The target is the small subunit of an aromatic-ring-hydroxylating dioxygenase from Actinomycetes: MIDVDTGLRTRLLDFLVEESAALDERRYTDWLGLLTDDFVYEVPVPQSREDPGMAQHADGIYLAHESKSFLTMRFTRVDSDYAWAERPAAFIRHFVSNLRVLDAGARDGRWTVGTNVLVARSRLPEATSLSSAGRHDVIVETPDGLRLQHRTVYLDSELPNDSQTSVIY

The starting design is a 72-residue minibinder: SQISKEMKQNVLNYARNGLRQFPDSQNLRDLVPLVEAFVADPEDKSLDRFMDYYARAQKYVREGVAERARNQ

Modelled complex:
């Protein structure tokens, strides 16, 4: 963890709070506006605890690998036969905590930030589900404010289910 | 809404990487040629096919992960 001034820490946290609020409130155009054009969302295949050092998931295999252009299409699809647009939509709530600045990068205005996220998902008649993950986010300064450039989600489940792949963590 | 060749190539790359990781997956073996044909056809710009192929690739990768976990 890198020690940063309180002002920067507050800006990074406020950005992630607004980013989560946009998702929770289904304000998808606003959420997409918080991303850089080259944003990528990745959920690597979980690391096996029995294969230390061998499976870093650096082989380019992911449970999800989605560009901003793909996510734009995903959030405009409402009548798909695929499980990506649920009907009725599930209620989603993000709880983001434990913010750590992990790296300031070689460039000014670029930070790697670690957080823990807990996602509550409710869709009647199903019981509310809770799932947790770690996240590594690359956040960049732009003339229009902070933007998310990259999100890597480290799921806490080695056997992810369909609902975990349908949620943006 | 029409998809680009680059977007189709990205789904193919994803599906191929999945098959590399799980070479015994019959579902990925069956899927990859379909995605290859999709990429090879410049007239096929179907958003529905793009989304279907990505969703199937994700599902088959998840199934491979689950099977690997059971065999540990």
């Amino acid at each position: 963890m890198i020690d940063v001034d309180t002002g920067l820490r507050t800006r990074l946290l406020d950005f992630l709070v607004e980013e989560s609020a946009a998702l929770d409130e289904r304000r998808y155009t606003d959420w997409l506006g918080l991303l850089t054009d080259d944003f990528v969302y990745e959920v690597p295949v979980p690391q096996s605890r029995e294969d230390p050092g061998m499976a870093q998931h650096a082989d380019g295999i992911y449970l999800a690998h989605e560009s901003k252009s793909f996510l734009t299409m995903r959030f405009t699809r409402v009548d798909s036969d695929y499980a990506w647009a649920e009907r009725p939509a599930a209620f989603i709530r993000h709880f983001v905590s434990n913010l750590r600045v992990l790296d300031a990068g070689a460039r000014d205005g670029r930070w790697t930030v670690g957080t823990n996220v807990l996602v509550a998902r409710s869709r009647l008649p199903e019981a509310t589900s809770l799932s947790s993950a770690g996240r590594h986010d690359v956040i960049v300064e732009t003339p229009d404010g902070l933007r998310l450039q990259h999100r890597t989600v480290y799921l806490d489940s080695e056997l992810p289910n369909d609902s975990q792949t349908s949620v943006i963590y | 809404s029409q998809i680009s060749k680059e977007m189709k190539q990205n789904v193919l790359n994803y599906a191929r990487n999945g098959l590399r990781q799980f070479p015994d997956s019959q579902n990925l073996r069956d899927l990859v040629p379909l995605v290859e044909a999709f990429v090879a056809d410049p007239e096929d710009k179907s958003l529905d096919r793009f989304m279907d192929y990505y969703a199937r690739a994700q599902k088959y990768v998840r199934e491979g992960v689950a099977e690997r976990a059971r065999n540990q």

The site centres on a target strand, Leu63 to Ser67, and the following helix, which carries Phe70 and Met73. The strand offers backbone hydrogen bonds, the helix offers nonpolar surface, and flanking loops add the charges of Arg77 and Asp162. The binder meets this surface with its first and third helices. All structures and binding effects here are computed rather than measured, and may be mistaken. Each trial makes replacements in the best binder so far, called the working design.

## Trial 1: Ala66 to Met

Ala66, in the binder's third helix, only grazes target Leu159. With Met, predicted binding is about the same. The longer side chain brushes target Leu159 and Pro160, probably too lightly to matter, and Ala stays.

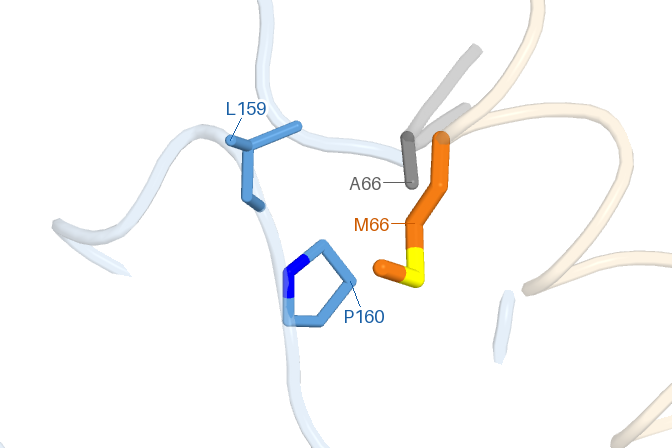
Ala66 to Met, with the old side chain gray, the new one orange, and target Leu159 and Pro160 blue. Each close-up shows one of several predicted models, with close polar atoms joined by dashes; a bond that most other predictions lack is treated as absent in the text.

## Trial 2: Ala66 to Trp

The same alanine beside target Leu159 now becomes Trp. The prediction is level, so Ala remains. Trp rests against target Leu159 and hydrogen-bonds to the backbone of Pro160, but binder Val61 loses contact with target Ile61. Gain and loss may cancel.

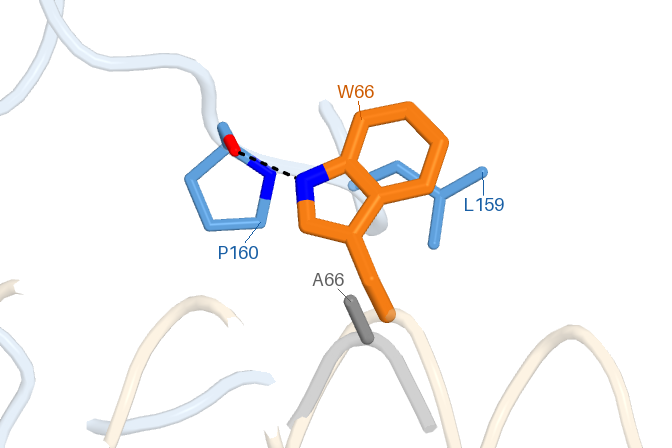
Ala66 to Trp, beside target Leu159 and Pro160.

## Trial 3: Tyr14 to Ala, Phe50 to Tyr

Tyr14, in the first helix, hydrogen-bonds to the backbone of target Tyr62 and Leu63 and lies against Tyr62 and His65. Phe50, in the third, touches target Phe70. The pair of replacements comes out behind in the prediction and is dropped. No reliable bound arrangement emerges, so new contacts cannot be read. Losing the tyrosine's hold on the strand could be responsible, as could placing a hydroxyl near nonpolar Phe70.

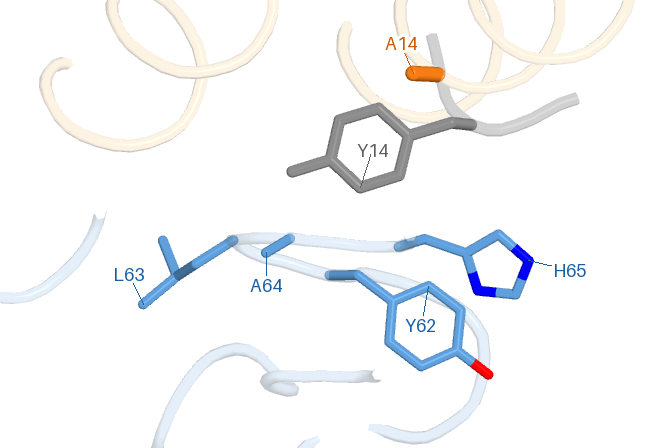
Tyr14 to Ala, with target Tyr62, Leu63, Ala64 and His65.

## Trial 4: Met51 to Phe

From the third helix, Met51 reaches target Phe70, Arg74, Arg77, Tyr82 and Trp84. Phe makes a better predicted binder and joins the working design. It keeps the first three contacts and trades Tyr82 and Trp84 for Met73. A rigid ring may fit the target helix more snugly than a flexible chain.

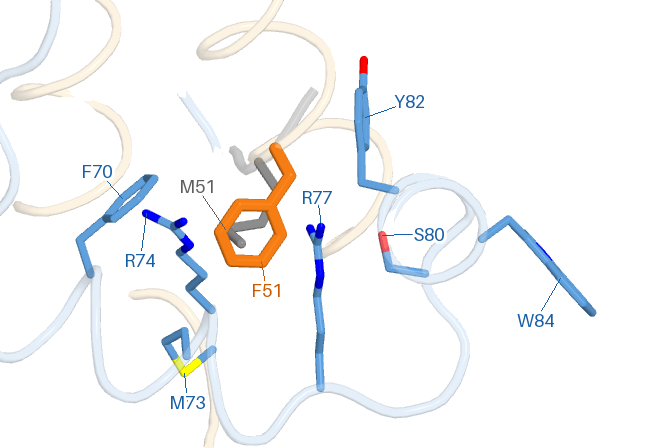
Met51 to Phe, among target residues including Phe70, Met73, Arg74 and Arg77.

## Trial 5: Met7 to Ala, Phe50 to Leu

Met7, in the first helix, touches target Ser69 and Met73, while Phe50 meets target Phe70. With both made smaller, the design comes out far ahead in the prediction, and both replacements are kept.

Ala7 touches target Phe70, and its backbone hydrogen-bonds to Ser69. Leu50 contacts target Phe70 and Met73. Binder Asn10 also gains contact with target Glu66 and hydrogen bonds to the backbone of His65 and Ser67. Less bulk probably lets the first helix settle against the strand, though neither replacement can be credited alone.

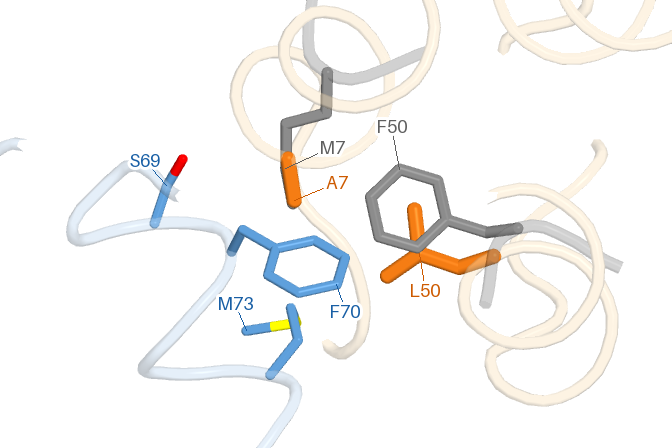
Met7 to Ala and Phe50 to Leu, with target Ser69, Phe70 and Met73.

## Trial 6: Asn13 to Asp

Asn13, in the first helix, has no lasting contact with the target. The Asp variant is a better predicted binder and is carried forward. Asp has no lasting contact either, so the contacts do not explain the gain.

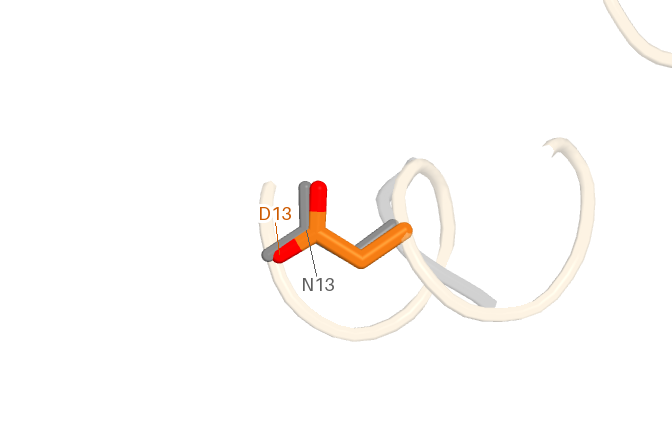
Asn13 to Asp, with no target residue near enough to draw.

## Trial 7: Ile3 to Thr, Ser4 to Leu, Leu47 to Glu

Early in the first helix, Ile3 rests on target Met73 and Ser4 grazes it. Leu47, in the third, touches target Met73 and Arg77. The prediction puts this variant ahead, and all three replacements are kept.

Thr3 contacts target Ser69, Thr72 and Met73, and Leu4 lies against Met73. Glu47 retains leucine's contacts and adds a salt bridge to target Arg77, while binder Glu6 gains a hydrogen bond to target Ser69. Fuller coverage of the helix and charge pairing may both help, but their shares are not separated.

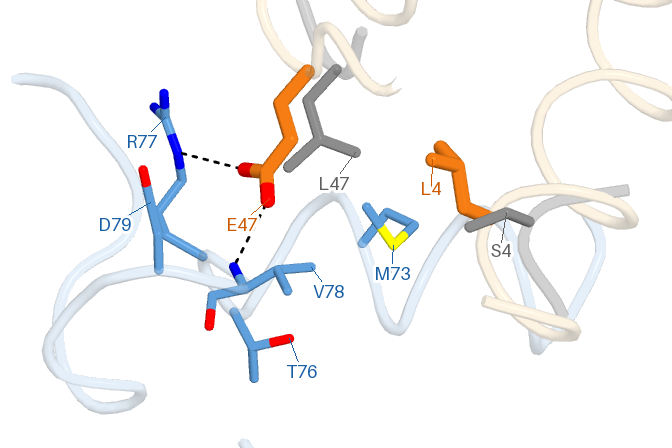
Leu47 to Glu and Ser4 to Leu, near target Met73, Thr76 and Arg77.

## Trial 8: Arg62 to Glu

Binder Arg62, in the third helix, touches target Leu63 and forms a salt bridge with Asp162. Reversing its charge leaves predicted binding about unchanged, and Arg stays. Glu still touches Leu63 but brings a like charge near Asp162. Perhaps water screens these charges enough that neither pairing matters much.

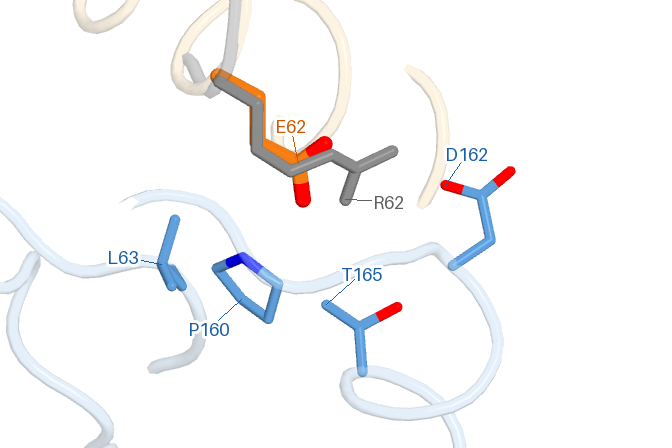
Arg62 to Glu, with target Leu63, Pro160, Asp162 and Thr165.

## Trial 9: Phe51 to Met, Gln58 to Arg

Phe51 now contacts target Phe70, Met73 and Arg74. Further along the third helix, Gln58 hydrogen-bonds to the backbone of target Leu63. The variant roughly ties in the prediction and is not adopted.

Met51 touches target Phe70, Arg74 and Arg77, and Arg58 hydrogen-bonds to target Thr165. Binder Ala7 gains target Met73, while Tyr14 loses its hold on target Leu63. Since Phe outperforms Met in trial 4, Arg58 may be compensating, or the ring may matter less in this altered interface.

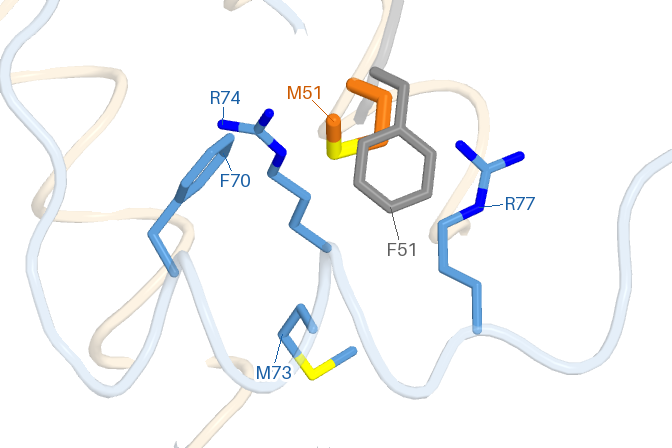
Phe51 to Met, with target Phe70, Met73, Arg74 and Arg77.

## Trial 10: Val11 to Leu, Asp48 to Tyr

Val11, in the first helix, touches target Phe70, and Asp48, in the third, forms a salt bridge with target Arg77. Replacing both makes little predicted difference, so neither change is kept. Leu11 has no persistent contact, and Tyr48 exchanges the salt bridge for packing against target Tyr82, which may offset the losses.

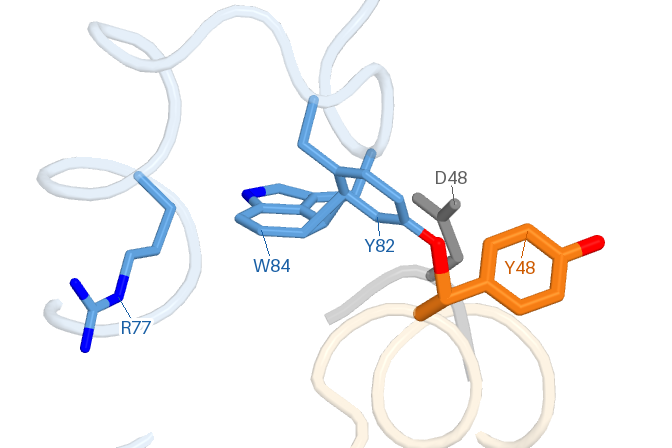
Asp48 to Tyr, with target Arg77, Tyr82 and Trp84.

## Trial 11: Gln26 to Lys, Glu47 to Pro

Gln26, in the second helix, has no regular target partner, whereas Glu47 touches target Met73 and pairs with Arg77. The variant comes out even in the prediction, and the working design stands. Neither new residue holds a target contact, suggesting that the Glu47 salt bridge is dispensable, perhaps because binder Asp48 also pairs with Arg77.

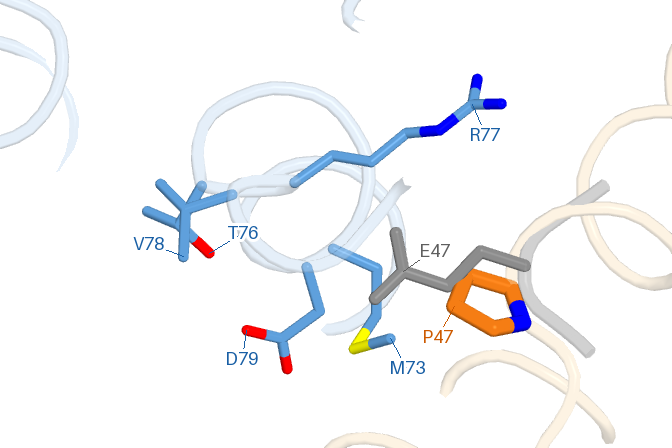
Glu47 to Pro, near target Met73, Thr76 and Arg77.

## Trial 12: Glu6 to Met, Phe51 to Trp, Tyr54 to Phe

Glu6 hydrogen-bonds to target Ser69, and Phe51 lies on the target helix. Tyr54, in the third helix, touches target Glu66 and Phe70 and hydrogen-bonds to Glu66 and the backbone of His65. The result is a far poorer predicted binder and is set aside.

Met6 only skims Ser69, Trp51 adds target Arg77, and Phe54 keeps its packing but lacks the hydroxyl for hydrogen bonding. Binder Arg62 also loses target Leu63. The missing hydrogen bonds are a plausible cause, though tryptophan's bulk may contribute.

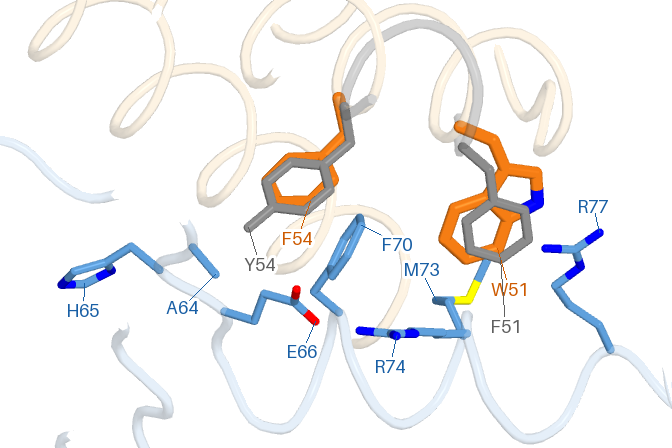
Phe51 to Trp and Tyr54 to Phe, with target residues including His65, Glu66, Phe70 and Arg77.

## Trial 13: Asn10 to Arg

Asn10, in the first helix, hydrogen-bonds to the backbone of target His65 and Ser67 and to the Ser67 side chain, while touching Glu66, Ser67 and Phe70. Arg falls far behind in the prediction, so Asn stays. Arg merely touches Ser67, and binder Thr3, Glu6 and Ala7 each lose a contact. The long side chain probably cannot reproduce the short amide's bonds and displaces the helix.

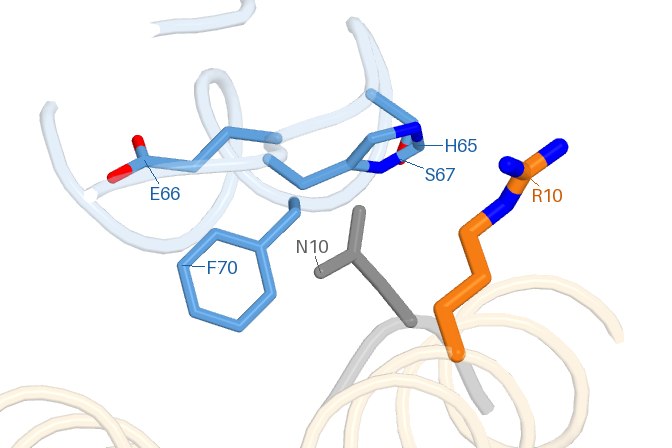
Asn10 to Arg, with target His65, Glu66, Ser67 and Phe70.

## Trial 14: Tyr14 to Trp, Phe51 to Trp

Tyr14 lies along target Tyr62 to His65, bonding to the backbone of Tyr62 and Leu63. Phe51 touches target Phe70, Met73 and Arg74. Enlarging both gives a much poorer predicted binder, which is discarded.

Trp14 keeps its packing but loses the Leu63 hydrogen bond, and Trp51 trades target Met73 for Arg77. Binder Arg62 leaves target Leu63 and bonds to Thr165. Trp51 also appears in trial 12, making it suspect, but it is never tested alone.

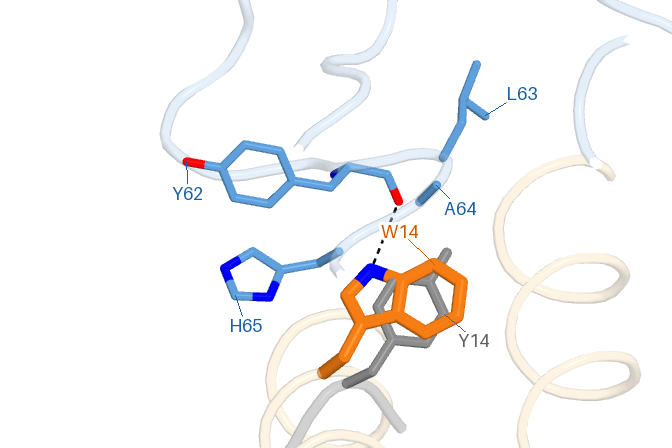
Tyr14 to Trp, with target Tyr62, Leu63, Ala64 and His65.

## Trial 15: Thr3 to Val

Thr3 sits against target Ser69, Thr72 and Met73. Val is about equal in the prediction, and Thr is retained. The similarly shaped side chain makes the same contacts, suggesting that the hydroxyl adds little.

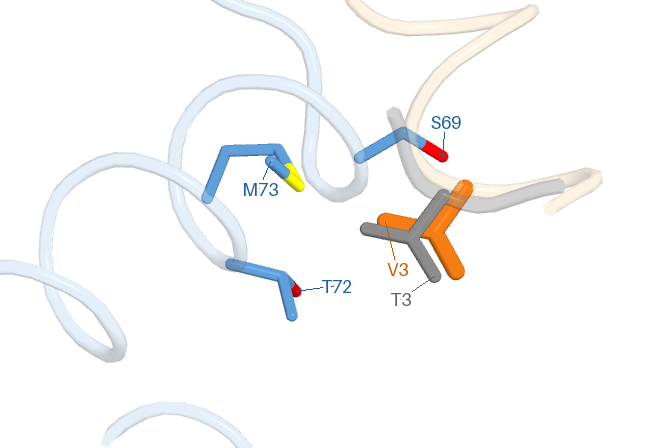
Thr3 to Val, with target Ser69, Thr72 and Met73.

## The final design

The best design overall is the one from trial 7, a far better predicted binder than the start, with a confidently modelled interface: SQTLKEAKQNVLDYARNGLRQFPDSQNLRDLVPLVEAFVADPEDKSEDRLFDYYARAQKYVREGVAERARNQ

It carries Ile3 to Thr, Ser4 to Leu, Met7 to Ala, Asn13 to Asp, Leu47 to Glu, Phe50 to Leu and Met51 to Phe.

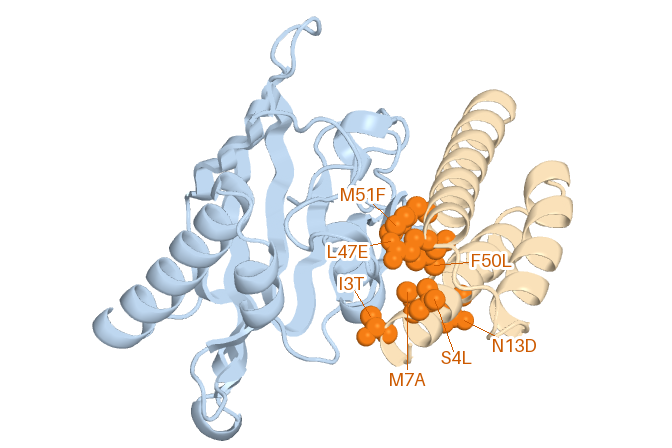
The final complex, with the target pale blue, the binder pale orange, and side chains that differ from the start as orange spheres.

The predictions favor a binder that hydrogen-bonds along the target strand through Asn10, Tyr14 and Tyr54. Against target Phe70 and Met73, they favor closely fitted nonpolar side chains: small Ala7 together with Leu50, and Phe51. Thr3, Leu4 and Glu47 help as a group, with Val serving equally at position 3, and Asp13 helps for reasons the contacts do not show. The salt bridges from binder positions 47, 48 and 62 each appear replaceable, and extra bulk at 66 brings no predicted gain.

The predictions argue against Arg at binder position 10, and against combinations that remove Tyr14 or Tyr54 or put Trp at 51.